# Replacements in a helical minibinder against Pcc1

The binder covered a largely nonpolar, helical surface on transcription factor Pcc1 from Agaricomycetes, bordered by charged side chains and a short loop. All structures and binding effects described here were computed and, however plausible, remain predictions.

Target sequence: MDSDWHTINIEIPFASNKHALIVKQVIEVDAELQPHAVKRELSVRDDKLIATFRTLTVRLARLTLNGFLENVDLVVRTIEVFGEGAEQKAS

Starting binder, 93 residues: MSLEEEMEEKEKELMKERVKGQKVSEKFKKQQVKRAVKLFKAMQELKLEQVGPLSEEEEEEMLKEIMEKVAEMAIEHFERQVKRRNKEEEENQ

This is the structural model for those sequences.
């Protein structure tokens, strides 16, 4: 079964463990629309979000990955606007 | 009215205004509200740890901006799906 599925593994580093956990928690809210064709596993290690996607087709893999990255981008941009007072004062 | 109900009503207005005549599933809309609520609560916790509790005005502004970002992203995704479908139909004619 798993040998016939397409697997994507991705690790995304963030500024901290806290940020990685925030991203994971937000993305976990999304229910899988096609649970029979897409399997998602998310975990956090140190400051990294580790995501594994298993899909029945390459097209589903691409769509799933794009949606995941869009959600990651949303969270990161939101943290930049509201988190930490994250305006960096460049030296 | 609960936070989720307020955000659901706001999302409906934003989606209605920006995606005229297009039918957006209730399931998709509810997912966007859940995403926005989770994101808002995460930002509240982050701010509390870093700068302390926010005023009601600061929380209201943050909630509004998060709702707008989530709705904007959802609308762009929906519009890309519609354009892709229309392009395929034109190419098949």
């Amino acid at each position: 079964m798993d040998s016939d599925w397409h697997t994507i593994n991705i690790e995304i580093p963030f500024a901290s463990n806290k940020h990685a956990l925030i991203v994971k928690q937000v993305i976990e809210v999304d229910a899988e629309l096609q649970p029979h064709a897409v399997k998602r596993e998310l975990s956090v290690r140190d400051d990294k979000l580790i995501a594994t996607f298993r899909t029945l087709t390459v097209r589903l893999a691409r769509l799933t990955l794009n949606g995941f990255l869009e959600n990651v981008d949303l969270v990161v941009r939101t943290i930049e606007v509201f988190g930490e007072g994250a305006e960096q004062k460049a030296s | 009215m609960s936070l989720e109900e307020e955000m659901e009503e706001k999302e409906k207005e934003l989606m209605k205004e920006r995606v005229k005549g297009q039918k957006v599933s209730e399931k998709f809309k509810k997912q966007q509200v859940k995403r926005a609520v989770k994101l808002f609560k995460a930002m509240q916790e982050l701010k509390l740890e870093q700068v302390g509790p926010l005023s009601e005005e600061e929380e209201e502004e943050m909630l509004k901006e998060i709702m707008e970002k989530v709705a904007e992203m959802a609308i762009e995704h929906f519009e890309r799906q519609v354009k892709r479908r229309n392009k395929e139909e034109e190419e098949n004619q």

At the outset, binder helix 2 ran from target L33, past V26 and I22, to F82, while helix 3 lay along the target stretch from E70 to F82. Each variant was compared with the parent, meaning the best design up to that point.

## M43D/K69W

Predicted affinity for M43D/K69W declined from that of the parent, and no reliable bound arrangement emerged. Binder M43, in helix 2, had packed against target I22, T78, I79 and F82, and K69, in helix 3, against target V81. Burying an aspartate among these mostly nonpolar groups was probably costly, although the bulky tryptophan may have contributed.

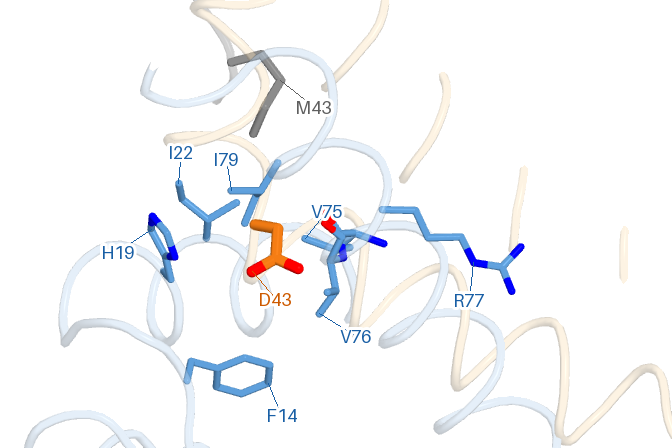
M43D overlaid on the earlier pose near target I22, V75 and I79, with the old side chain gray, the new one orange and target residues blue. Throughout, dashed lines are the polar contacts of just the one model drawn; the text counts only contacts that most of the models share.

## K34L/R80Q

Due to K34L/R80Q, the modelled interaction was undermined, and its geometry became uncertain. Binder K34, in helix 2, had only grazed target V29, whereas R80, in helix 3, had formed a salt bridge with target E70. Neutral glutamine could not reproduce that charge pairing, a possible cause that was not separated from the leucine's effect.

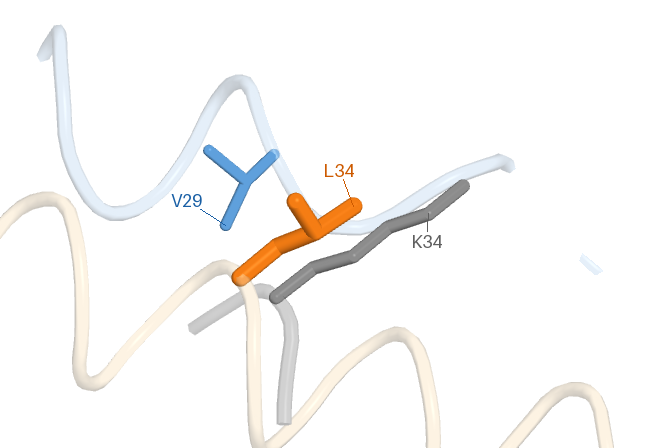
K34L beside target V29.

## L39R

In the L39R variant, the predicted interaction was weakened, with no dependable placement of the binder. The helix 2 leucine had sat among target V26, L74, V75 and T78. This hydrophobic site presumably accommodated a long, charged side chain poorly.

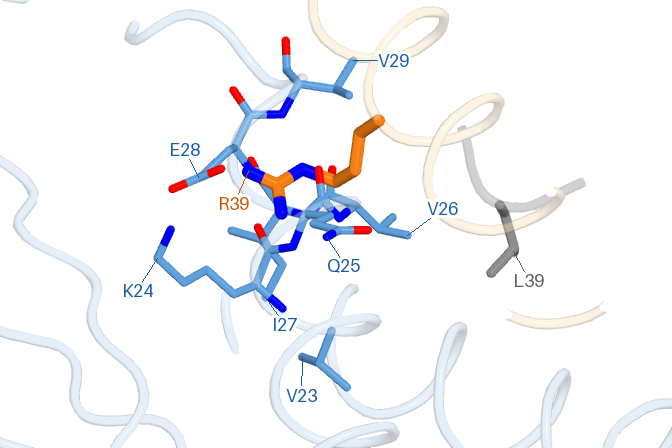
L39R overlaid on the earlier pose near target Q25, V26 and V29.

## L39M/E65K

There was reason to expect that L39M/E65K made binding weaker, and the complex was poorly defined. Methionine kept position 39 nonpolar but lacked the branched shape that had fitted against target V26 and L74. E65K reversed the charge of a helix 3 residue that had rested on target F82. Either replacement could have been responsible.

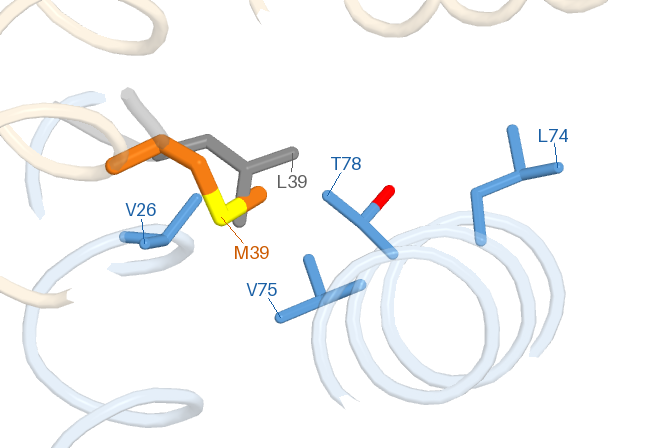
L39M with target V26, L74, V75 and T78.

## K69E

With K69E on the binder, computed affinity roughly matched that of the parent. Lysine had packed on target V81, whereas glutamate formed a salt bridge with target R77. The new ion pair may simply have offset the lost packing. The starting design remained the parent.

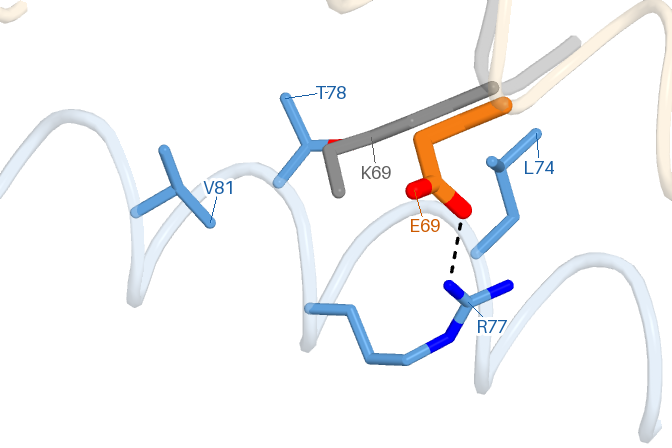
K69E with target L74, R77, T78 and V81.

## R35D/M73I

For this binder, R35D/M73I was predicted to hinder binding and left its position unresolved. In helix 2, R35 had formed a salt bridge with target D30, hydrogen-bonded to N71 and packed on N71 and L74. In helix 3, M73 had lain against target E70, N71 and L74. Aspartate would likely be repelled by target D30, but the shorter reach of isoleucine could also have mattered.

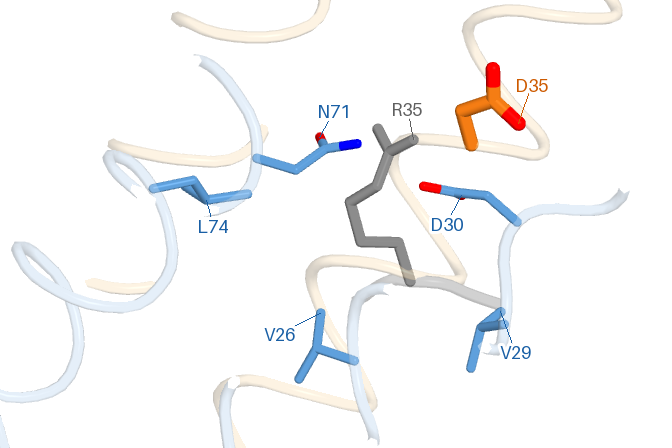
R35D overlaid on the earlier pose near target D30, N71 and L74.

## L39F/K47P

Computed affinity for L39F/K47P fell below that of the parent, without a trustworthy pose. Phenylalanine may have crowded the site that leucine filled between target V26 and L74. Binder K47, in helix 2, had packed on target F82 and hydrogen-bonded to its backbone. Proline could not donate that bond and tends to disrupt helices, so both replacements were suspect.

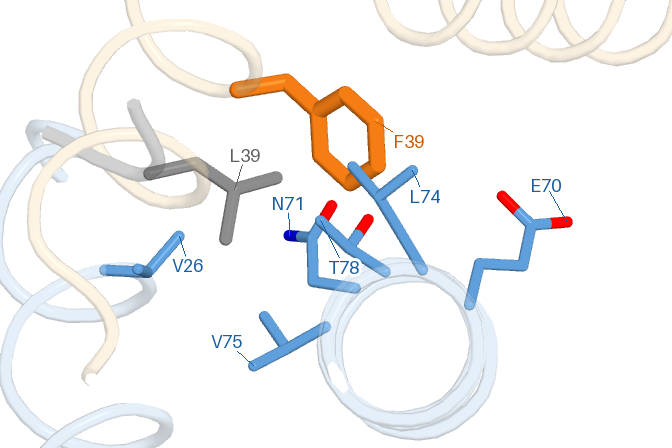
L39F overlaid on the earlier pose near target V26, L74, V75 and T78.

## V70T

Due to V70T, the predicted interaction was reinforced. The helix 3 valine had made only marginal contact with target L74, whereas threonine packed on target F82. Binder K69 also gained contact with F82, and binder M73 with target R77 and T78. Meanwhile, binder R35 lost its hydrogen bond to target N71 and its packing on L74, and binder A42 loosened from target I22.

Because threonine and valine are similar in size, the gain probably reflected a reseating of helix 3 more than added bulk. V70T became the parent.

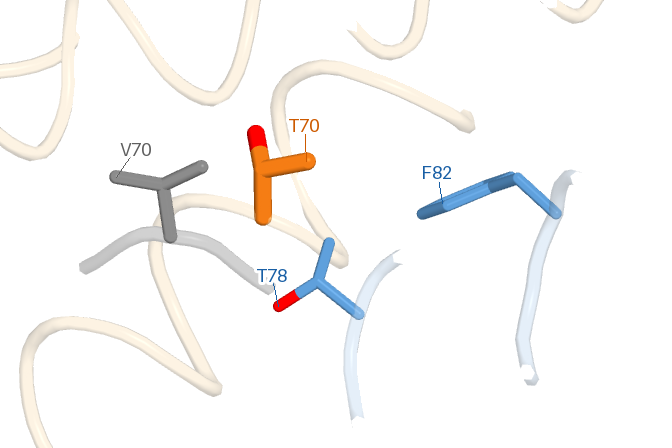
V70T near target T78 and F82, with the old binder overlaid on the new pose.

## K34R

In the K34R variant, the modelled interaction was greatly weakened, and no convincing complex formed. Lysine had only brushed target V29, and arginine preserved its charge. The contacts did not explain so large a loss.

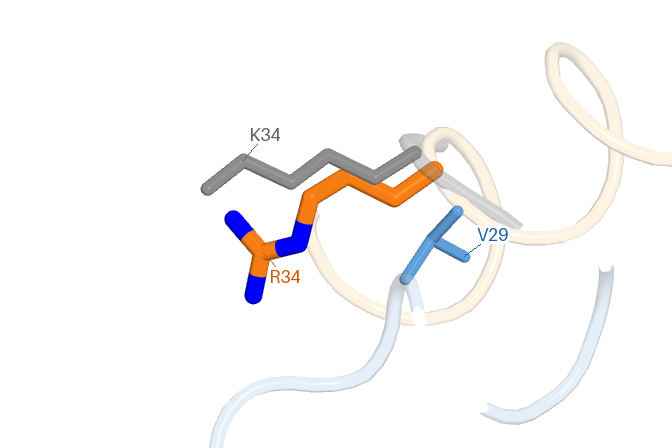
K34R beside target V29.

## H77D/R80Q

There was reason to expect that H77D/R80Q made binding much weaker, with the pose left in doubt. Binder H77, in helix 3, had packed on target E70, N71 and L74 and hydrogen-bonded to N71. Binder R80 now lay near the like charge of target R77, so glutamine might have relieved repulsion. Losing the histidine ring and placing an acid beside target E70 seemed the likelier cause, though neither replacement was tested alone.

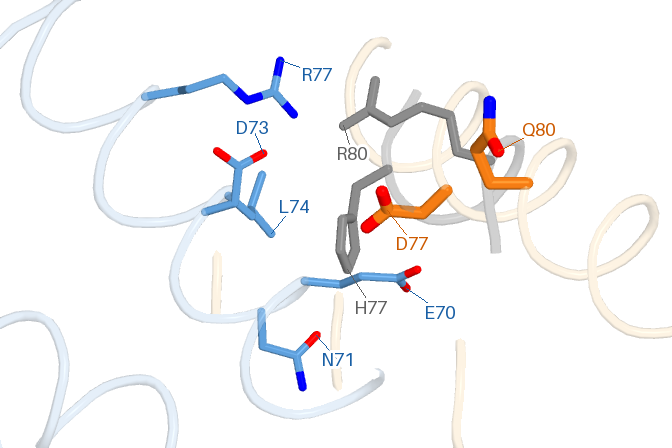
H77D/R80Q overlaid on the earlier pose near target E70, N71, L74 and R77.

## K34R/K47P

With K34R/K47P on the binder, predicted affinity decreased sharply relative to the parent, and no clear binding mode remained. The two lysines had lain only lightly against target V29 and F82, respectively. Proline may have distorted helix 2, but K34R alone had already caused a large decline on this parent.

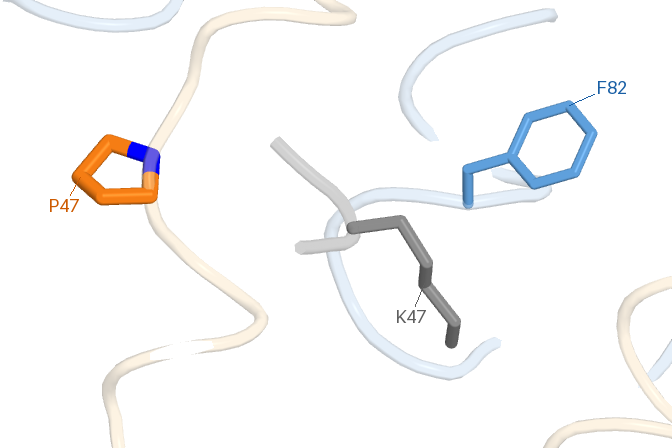
K47P overlaid on the earlier pose beside target F82.

## A42D/A74V

For this binder, A42D/A74V was predicted to help binding greatly. In helix 2, A42 had scarcely reached target I22 and V26, whereas aspartate packed on I22. In helix 3, A74 had scarcely reached target L74, whereas valine packed on it. Binder K34, M43 and K69 also gained packing on target V29, I22 and V81, respectively.

Both larger side chains appeared to close gaps. Valine was a natural partner for leucine, while the aspartate may have offered its methylene group and kept its charge toward solvent. Their contributions were not separated. This variant, which retained V70T, became the parent.

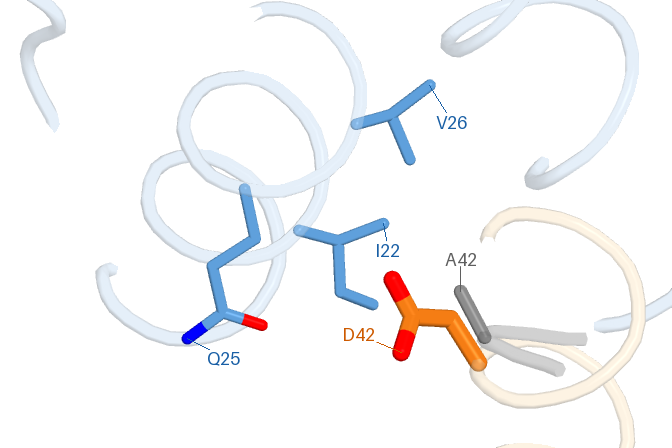
A42D with target I22, Q25 and V26.

## K34R/M73T

Modelled affinity for K34R/M73T declined from that of the parent. Arginine kept the lysine's packing on target V29. Threonine at position 73 kept contact with target R77 and T78 but lost V81, which the longer methionine had reached. Binder R85 gained a salt bridge with target E70, which evidently did not compensate. The lost packing could explain the decline, although K34R had been unfavorable by itself on the preceding parent.

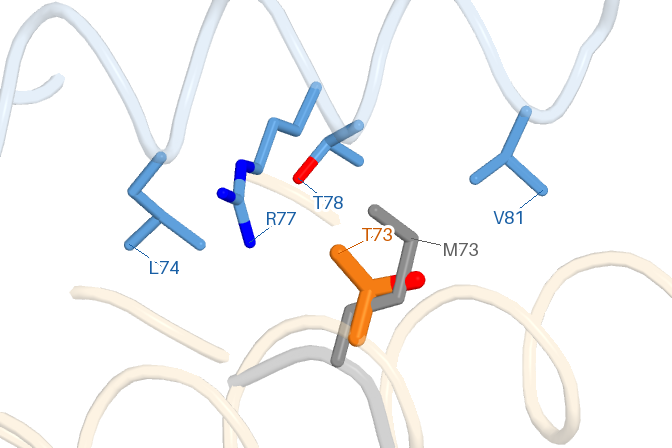
M73T with target L74, R77, T78 and V81.

## R35N/V51I

Due to R35N/V51I, the computed interaction was severely undermined. Binder R35 had packed on target V26 and formed a salt bridge with D30, whereas the shorter, neutral asparagine only skimmed V26, V29 and D30. Position 51, in a binder loop, made no persistent target contact with either side chain.

The binder shifted, and its M43 and K69 lost their packing on target I22 and V81. Loss of the arginine anchor was the more direct explanation, but a loop effect could not be excluded.

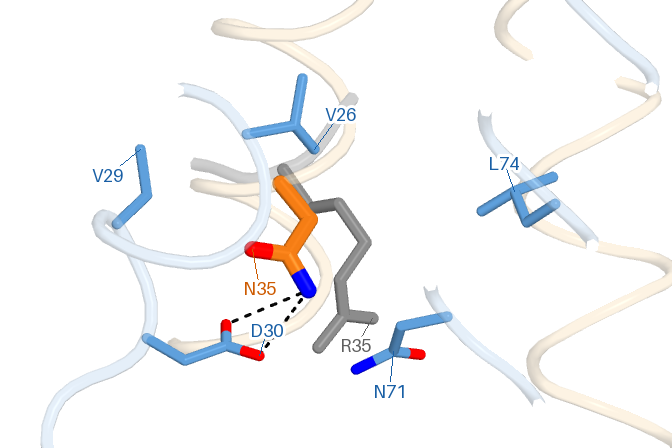
R35N with target V26, V29, D30, N71 and L74.

## G21E

In the G21E variant, the predicted interaction was markedly weakened. This binder loop position had no lasting target contact before or after, yet the pose shifted and binder L46 lost its packing on target K18. Direct contacts offered no explanation; glycine may have allowed a backbone turn that positioned helix 2.

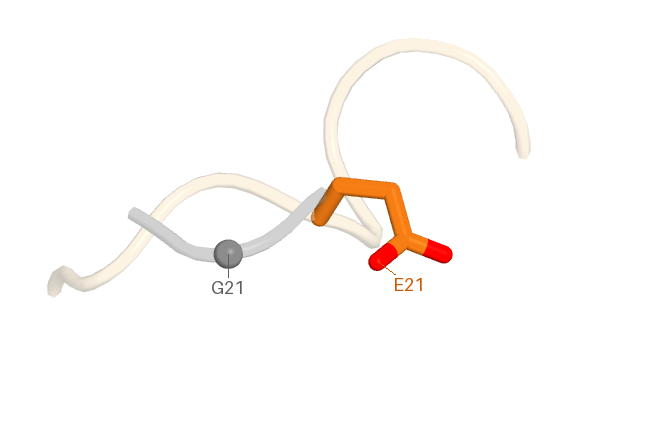
G21E with the old binder overlaid on the new pose and no target residue close enough to be drawn.

## K69I

There was reason to expect that K69I made binding far weaker, and the binder could not be placed with confidence. Lysine had packed on target V81 and F82. Although hydrophobic, isoleucine is shorter and branches near the backbone. Given the earlier tolerance of glutamate, on a different parent, this position may have suited a flexible chain with a polar tip.

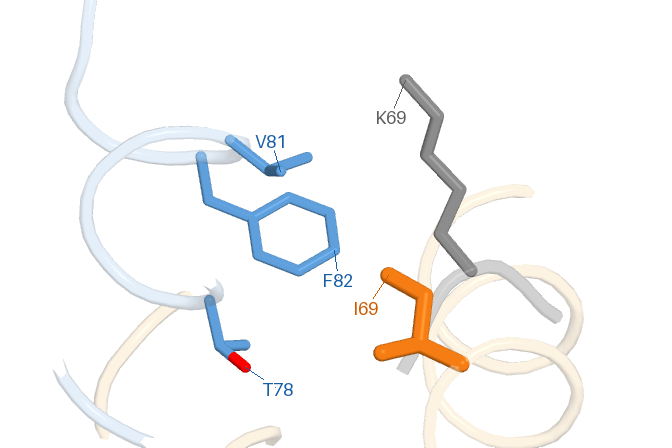
K69I overlaid on the earlier pose near target T78, V81 and F82.

## K47E/M62L

With K47E/M62L on the binder, computed affinity decreased steeply relative to the parent, and the bound geometry was unreliable. Binder K47 had been at the fringe of target F82, and M62, in helix 3, no longer contacted the target consistently. These sparse contacts did not account for the result, leaving the charge reversal or altered packing within the binder as possibilities.

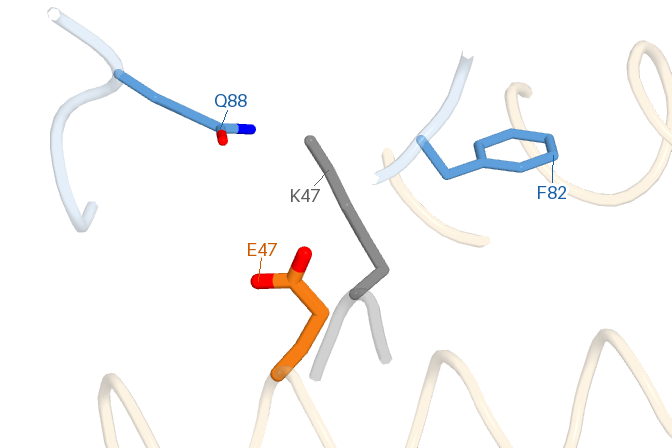
K47E overlaid on the earlier pose near target F82 and Q88.

## Final design and preferences of the target

The best design carried A42D, V70T and A74V. It had a confidently modelled interface and was predicted to bind much better than the start.

Final binder: MSLEEEMEEKEKELMKERVKGQKVSEKFKKQQVKRAVKLFKDMQELKLEQVGPLSEEEEEEMLKEIMEKTAEMVIEHFERQVKRRNKEEEENQ

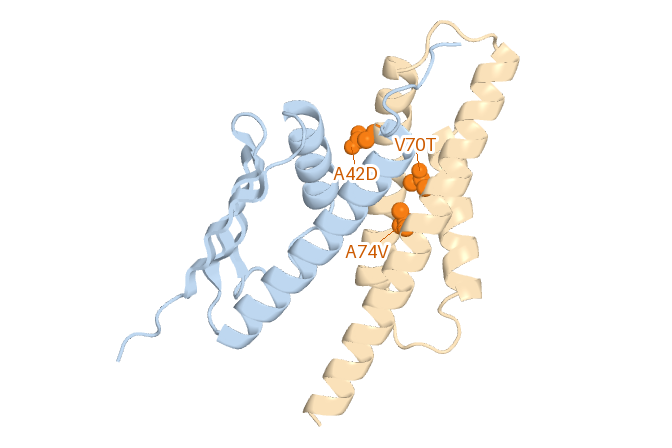
The whole final complex, with the target pale blue, the binder pale orange and side chains differing from the start as orange spheres.

The predictions favored close, mostly nonpolar packing at the center of the site: binder L39 on target L74 and T78, M43 on I22, T78, I79 and F82, and M73 on R77, T78 and V81. Binder I66 and the flexible K69 covered target F82. Threonine was preferred to valine at binder position 70, and aspartate at 42 together with valine at 74 was preferred to alanines opposite target I22 and L74.

Around this center, the favored design used complementary polar groups. Binder R35, E49 and R84 paired with target D30, K18 and E70, respectively. Binder Q31 and Q81 hydrogen-bonded to the target A31 backbone and N71, while binder H77 lay against target E70 and L74.

The predictions argued against a charge at binder position 39, isoleucine at 69, arginine at 34 and glutamate in place of the loop glycine at 21. With less certainty, because the replacements came in pairs, they also disfavored acids at 43 and 77, shorter side chains at 35 and 73, other hydrophobic shapes at 39, and proline or glutamate at 47.